Client: The target is a GyrI-like small molecule binding domain-containing protein from Bacillales: MEIVIETILNIEGNRGLRRGTFHVLDREFKKNPTFTAAVTAYEWIQSQIRESGFRQTVIEKVTWNENNDITEDVKQIRPIIKDDLPF

The starting minibinder is: SLEEKRREALMEVWNAANTGSREGLDEIKDTLKRYNENLPNIRKLIKDVELVKEKGYDPSLSEEEQRAYMKRLAMILFQRFFPILEEEERALAQ

The predicted pose of the binder on its target:
């Protein structure tokens, strides 16, 4: 199946909206649509950062199919500040 | 495929972590063992799961607070798992 992902990234002060259509595995998506969309978006965001020359990027908003906000889910995959176990 | 195996394992850990439960921690451990219990970084992560099981309960928290705390601890395990898989992929490209 296909999903539409939109990203709003701020790359060193330049805010851009991008939209892409991505093929995802039906069985993966049925099991957990939020996870499937978030990992797909994360991989695409990494490619956008690489294309920019690894410039400093702030993830401002990520959605799939217009109304499914996954911004915080994408950020949790690789947080800027690593959490550690308190023990 | 190896990529599909990695994605399935990541999803299982993500789902288990979001339950905020001790049963979720057992599921994480089982997933890590099935993925590759012979990999040193995976064995270390399995020990981290046991540490969270042992020390992740705070008697001063309400039931809702304890579940949220456990979810946070388990999500740290997910965040440690993801780069292990990225490192494995990079090593195979060498």
């Amino acid at each position: 199946m296909e999903i539409v992902i939109e990203t709003i990234l701020n790359i060193e002060g330049n805010r851009g909206l991008r939209r892409g259509t991505f093929h995802v595995l039906d069985r993966e998506f049925k099991k957990n649509p939020t996870f499937t969309a978030a990992v797909t978006a994360y991989e695409w965001i990494q490619s956008q950062i690489r294309e920019s020359g690894f410039r400093q990027t702030v993830i401002e908003k990520v959605t799939w199919n217009e109304n499914n906000d996954i911004t915080e889910d994408v950020k949790q995959i690789r947080p800027i500040i690593k959490d550690d176990l308190p023990f | 495929s190896l990529e599909e195996k990695r994605r399935e394992a990541l999803m299982e850990v993500w789902n288990a972590a979001n339950t905020g439960s001790r049963e979720g921690l057992d599921e994480i451990k089982d997933t890590l063992k099935r993925y590759n219990e012979n990999l040193p970084n995976i064995r270390k992560l399995i020990k981290d799961v046991e540490l969270v099981k042992e020390k992740g309960y705070d008697p001063s928290l309400s039931e809702e607070e304890q579940r949220a705390y456990m979810k946070r601890l388990a999500m740290i395990l997910f965040q440690r798992f993801f780069p292990i898989l990225e490192e494995e992929e990079r090593a195979l490209a060498q």

Consultant: All structures and outcomes here are computed predictions, not measurements.

Client: What's the effect of the binder substitutions E4W+L10I on binding?

Consultant: Negative, and the predicted drop is large. In helix 1, E4 grazes target L25 and R27, while L10 rests against target F35. The variant has no reliable placement, so either the bulky tryptophan or isoleucine's different branching could be responsible.

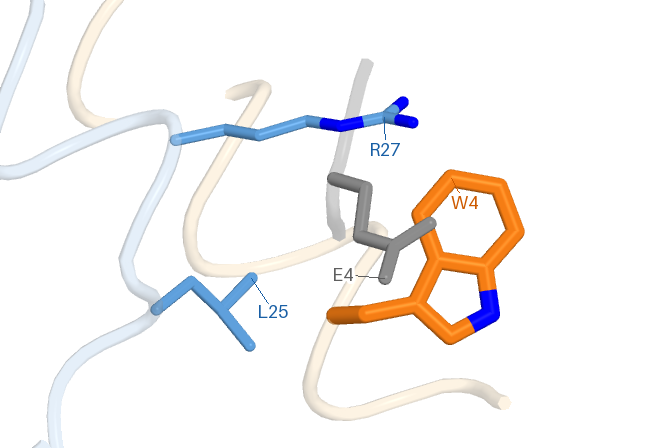
E4W near target L25 and R27, with the old side chain gray, the new one orange and target residues blue. Each close-up shows one of several predicted models, with close polar atoms joined by dashes; the discussion ignores those that don't recur across predictions.

Client: Does the binder bind better with M11Q+Q79F?

Consultant: No, far worse in the prediction, with no dependable complex. M11 lies against target E28, K31, N32 and F35. Q79, in helix 4, touches target P79 and hydrogen-bonds to the backbone of target Q76. Glutamine is more polar than methionine, and phenylalanine cannot make that bond, so both may hurt.

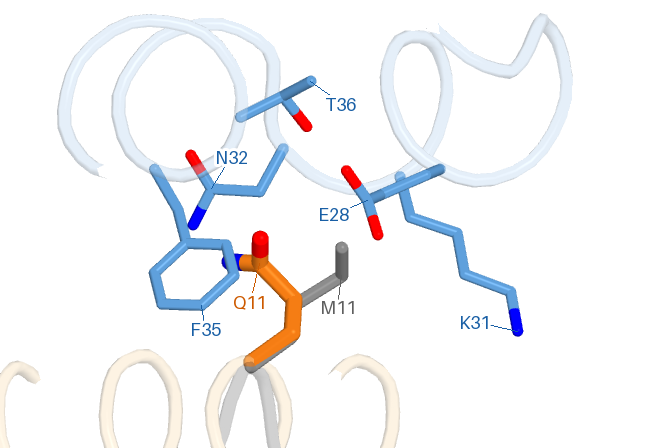
M11Q overlaid on the earlier pose, with target E28, K31, N32, F35 and T36.

Client: Quick question: does M11S+D58I improve binding?

Consultant: No, it is predicted to bind worse. Serine keeps contact with target F35 and hydrogen-bonds to N32, but no longer reaches E28 or K31. Binder R7 also loses its salt bridge to target E28. Loop position 58 makes no lasting contact either way, so the shorter side chain at 11 is the likelier cause.

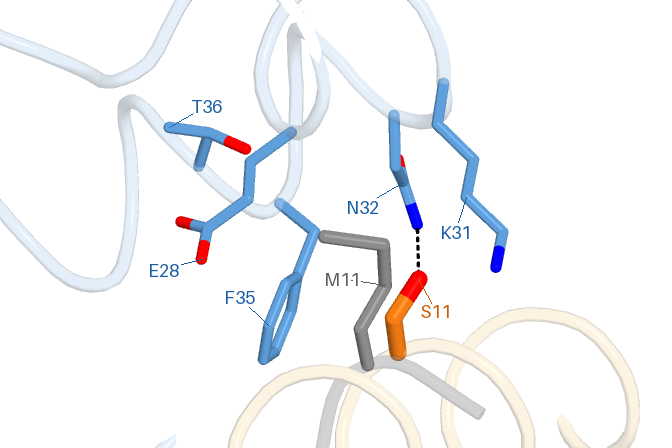
M11S with target E28, K31, N32, F35 and T36.

Client: Is Y69F+F78V a poorer binder than the best design so far?

Consultant: Yes, poorer as modelled. In helix 4, F69 settles against target P86, which tyrosine only brushes, but V78 gives up phenylalanine's packing with target F35 and I77. Valine is probably too short to reach that hydrophobic patch.

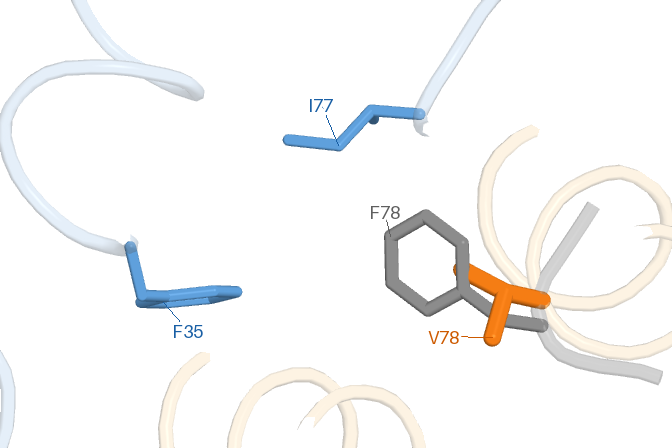
F78V with target F35 and I77.

Client: Up, down or flat: binding after R7I+E8D+L73S+F82R?

Consultant: Down sharply in the prediction, with no trustworthy pose. R7 forms salt bridges with target E28 and E43, while E8 skims target K31. L73 sits against target L85, P86 and F87, and F82 against target Y42 and I77. Removing a paired charge while making two hydrophobic contacts polar plausibly undermines several patches at once.

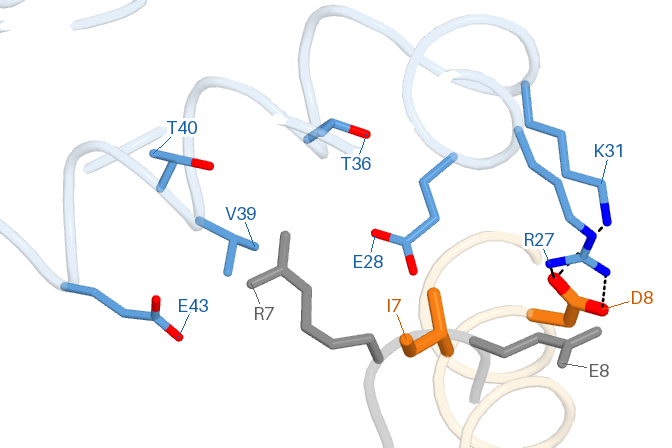
R7I and E8D with target residues including E28, K31, V39 and E43.

Client: Determine whether binding rises after N18Q+F81L.

Consultant: Yes, predicted binding rises, and this replaces the start as the best design so far. The longer Q18, in helix 1, just reaches target Q76, whereas N18 has no steady partner. Position 81 has none before or after. Elsewhere, binder R6 gains a salt bridge to target E43, so the benefit may be indirect.

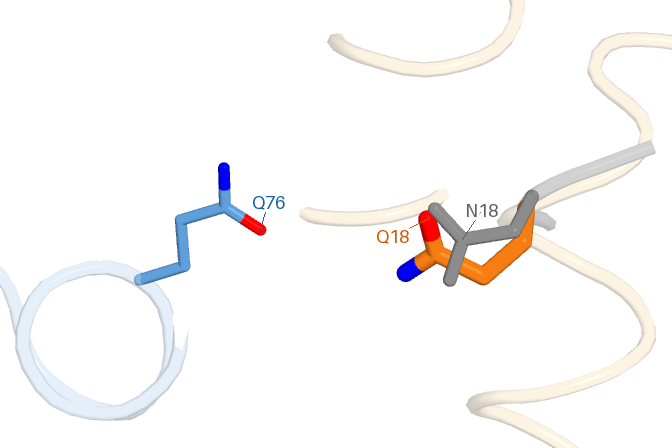
N18Q with target Q76.

Client: On that design, what's the effect of E8W+L85F?

Consultant: Strongly negative, by prediction. Tryptophan removes the salt bridge that E8 now makes with target K31, while binder L85, in helix 4, has no regular contact to lose. The variant cannot be placed with confidence, and the old contacts alone don't explain so large a fall.

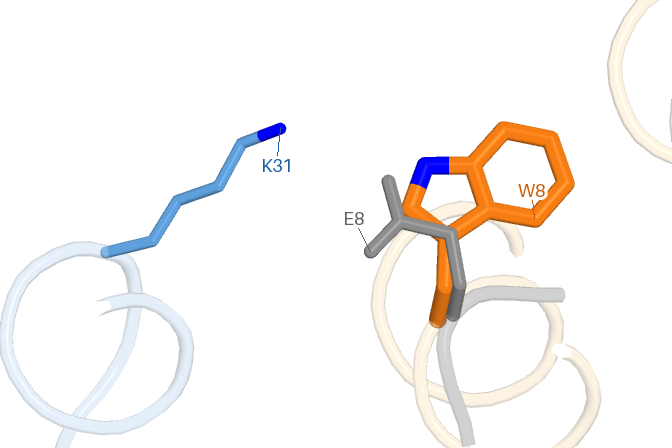
E8W with target K31.

Client: Does it bind better with R7Q+R80L?

Consultant: No, it is expected to bind far worse, and its pose is uncertain. R7 pairs with target E28 and E43, and R80, in helix 4, pairs with target D84 and leans on target L85. Neutral replacements cannot form those salt bridges, suggesting that these acidic patches favor positive partners.

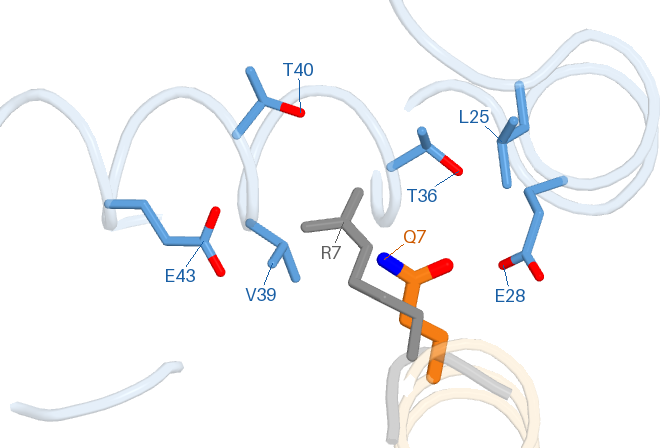
R7Q with target residues including E28, V39 and E43.

Client: Is N15Y+L73V+F82L+E86F a poorer binder than the best design so far?

Consultant: Yes, much poorer as computed, with no reliable complex. This step disturbs N15's hydrogen bond to target N32 and removes E86's salt bridge to target R78. It also shrinks L73, against target L85, P86 and F87, and F82, against target V39, Y42 and I77. The effects can't be separated.

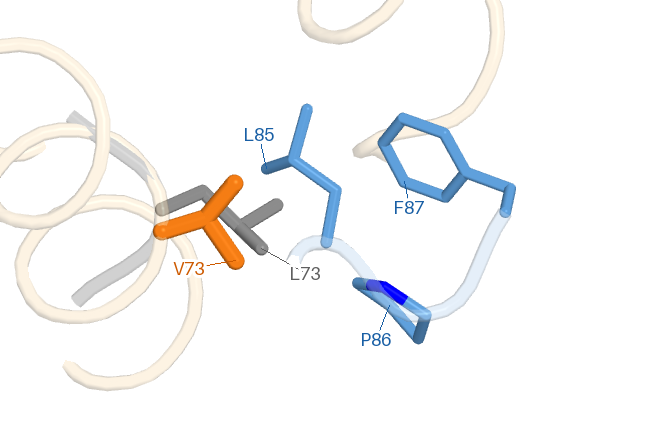
L73V overlaid on the earlier pose, with target L85, P86 and F87.

Client: Up, down or flat after R6W+R80Y?

Consultant: Down, by a large predicted margin. R6 and R80 bridge to target E43 and D84 respectively, and aromatic rings supply no matching charge. No convincing pose emerges, but lost charge pairing is again a plausible reason.

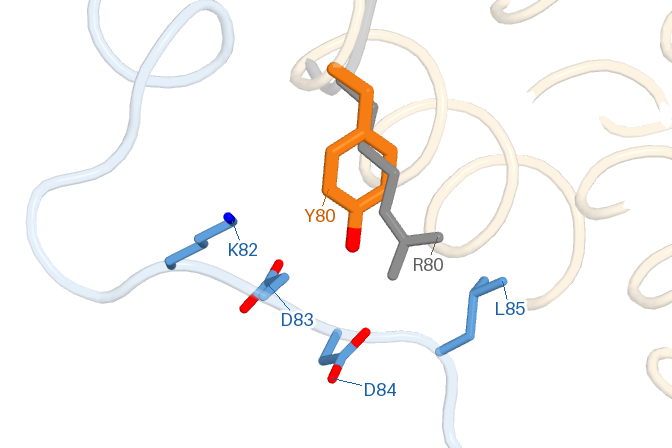
R80Y overlaid on the earlier pose, with target K82, D83, D84 and L85.

Client: Determine whether binding rises after M75S+I76N.

Consultant: No, modelled binding falls steeply, leaving the placement unclear. In helix 4, M75 only brushes target Q76, but I76 nestles against target D83, D84 and L85. Small polar replacements probably offer too little surface for that packing.

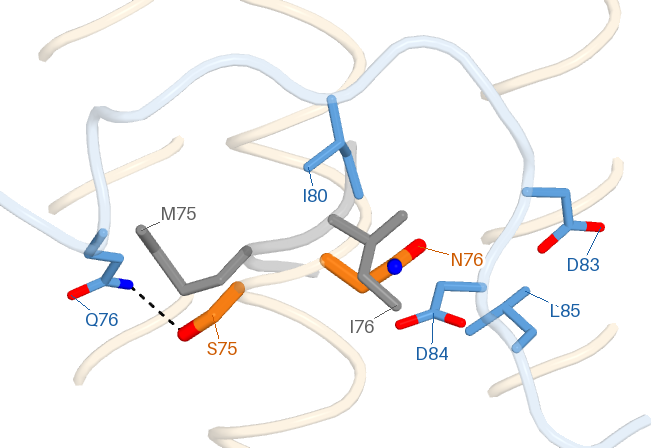
M75S and I76N with target Q76, I80, D83, D84 and L85.

Client: What's the effect of E8W+N15S+A74M+P83L?

Consultant: Positive in the prediction, so all four carry forward. S15 keeps the hydrogen bond to target N32, and L83 packs against target R78, which proline hardly reaches. Replacing proline may also steady helix 4. W8 and M74 make no persistent contact, but binder E12 takes over E8's salt bridge to target K31. Binder R7 and D48 gain packing with target F35 and L85 respectively, while R6 loses its bridge to target E43. No single substitution can take the credit.

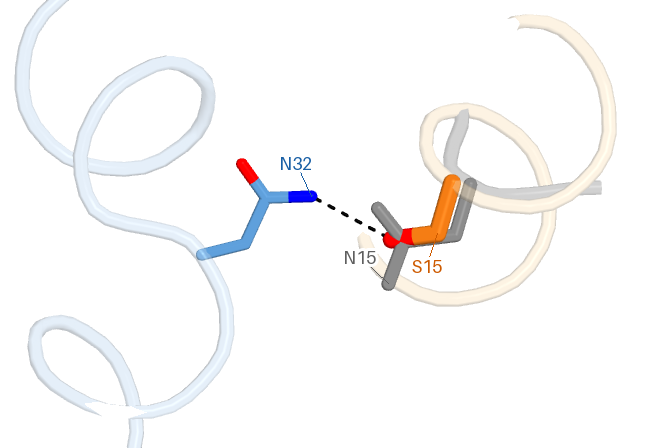
N15S with target N32.

Client: Does that design bind better with L85F+E86K?

Consultant: Yes, better as predicted, making it the best design so far. E86 hydrogen-bonds to target Y42 and pairs with target R78; lysine instead pairs with the acidic target E43. Binder position 85 still has no steady contact. W8 now rests on target R27 and E28, while binder R7, M11 and E12 lose their contacts with target F35, E28 and K31 respectively. The new charge pair may help. E8W and L85F, unfavorable together earlier, are now both present, so their effect seems to depend on the surrounding sequence.

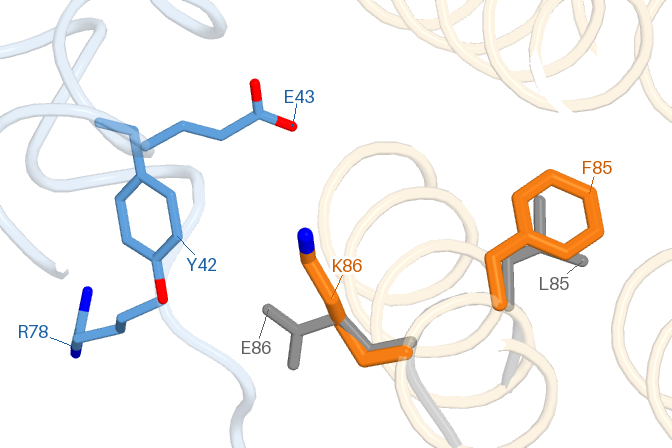
L85F and E86K with target Y42, E43 and R78.

Client: Quick question: does W14L+K86N improve binding?

Consultant: No, computed binding is far worse, with no dependable pose. In helix 1, W14 spreads across target F35, D73 and I77, which leucine probably cannot cover. Asparagine also forfeits K86's salt bridge to target E43.

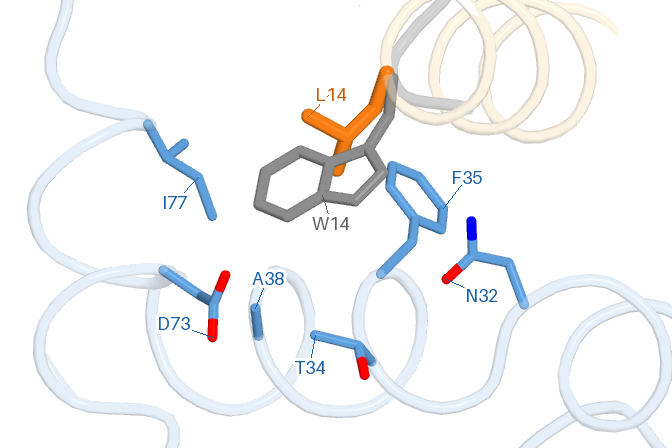
W14L overlaid on the earlier pose, with target residues including F35, D73 and I77.

Client: Is M11S+W14F+S15Q+F78L a poorer binder than the best design so far?

Consultant: Yes, far poorer by prediction, and its placement is unresolved. M11, W14 and F78 all touch target F35 and all become smaller, which likely loosens the packing around that ring. Glutamine may also disrupt S15's hydrogen bond to target N32.

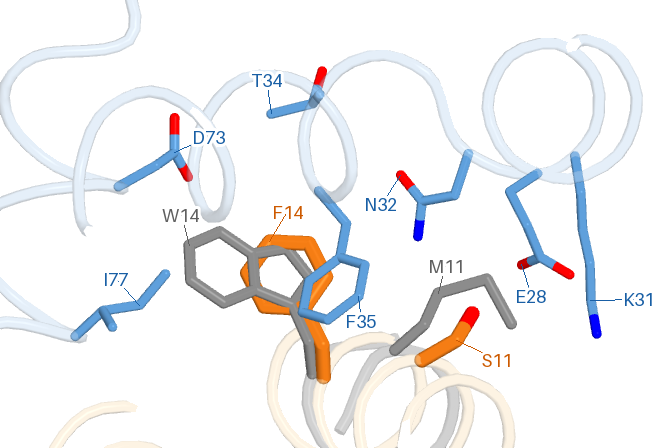
M11S and W14F with target residues including N32, F35, D73 and I77.

Client: Up, down or flat after F78Q+L83G?

Consultant: Well down in the prediction, without a credible complex. F78 covers target F35 and I77, and L83 now meets target P79. Polar glutamine seems ill suited to the first patch, while glycine removes a side chain and may loosen helix 4.

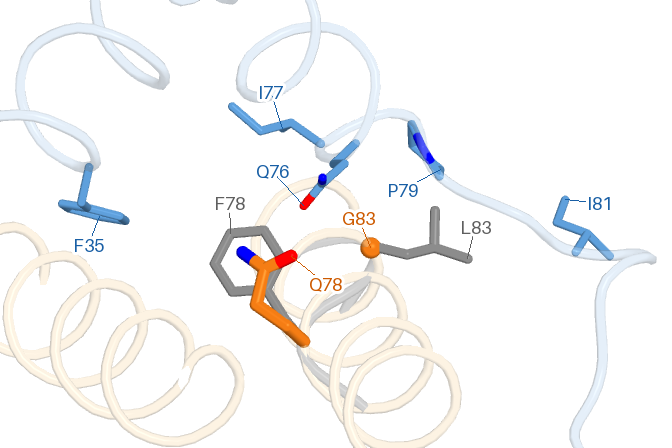
F78Q and L83G overlaid on the earlier pose, with target F35, Q76, I77, P79 and I81.

Client: Determine whether binding rises after Q79Y+F82P.

Consultant: No, predicted binding falls a long way, with no reliable pose. Q79 bonds to the backbone of target Q76 and touches target I80, while F82 lies on target Y42 and I77. Tyrosine may not reproduce that bond, and proline removes an aromatic contact and could distort the helix.

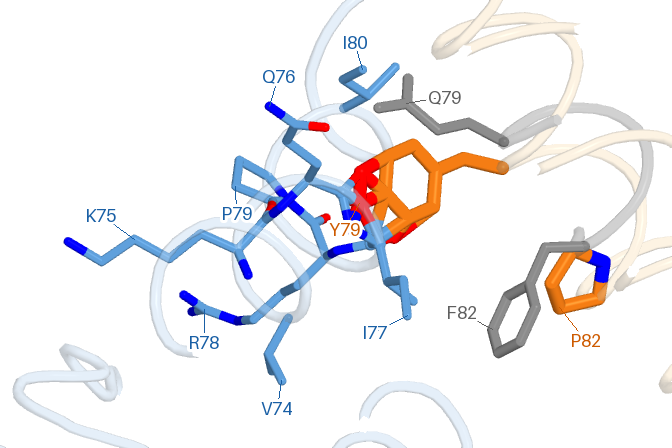
Q79Y and F82P with target residues V74 through I80.

Client: Which design is best overall?

Consultant: The one carrying E8W+N15S+N18Q+A74M+F81L+P83L+L85F+E86K. Its interface is modelled confidently, and it is predicted to bind far better than the start: SLEEKRRWALMEVWSAAQTGSREGLDEIKDTLKRYNENLPNIRKLIKDVELVKEKGYDPSLSEEEQRAYMKRLMMILFQRLFLIFKEEERALAQ

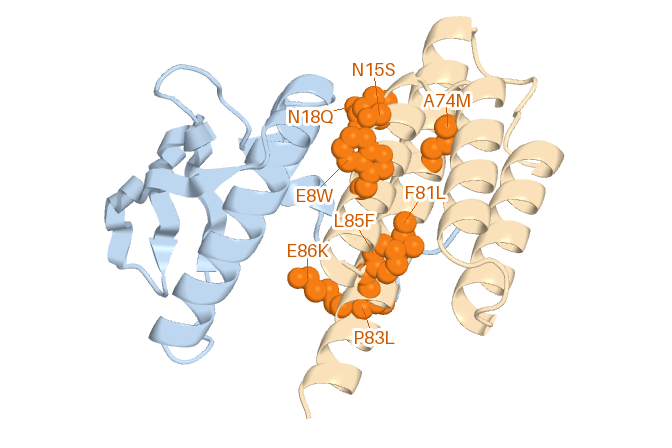
The final complex, with the target pale blue, the binder pale orange and side chains that differ from the start as orange spheres.

Client: What does this target want from a binder?

Consultant: The predictions favor large hydrophobic side chains on helices 1 and 4: L10, M11, W14 and F78 around target F35, and F82 against target Y42 and I77. The target's tail, L85 to F87, is met by binder L73 and I76, with L51 and V52 from helix 3.

They also favor positive R7, R80 and K86 opposite target E28, D84 and E43 respectively, a small hydrogen-bonding residue at 15 for target N32, and Q79 for the backbone of target Q76.

Gains come from changes around this core. Steps that shrink its hydrophobic residues, make them polar or neutralize those positive charges are predicted to weaken binding, though substitutions always come in groups, so each position's role remains an inference.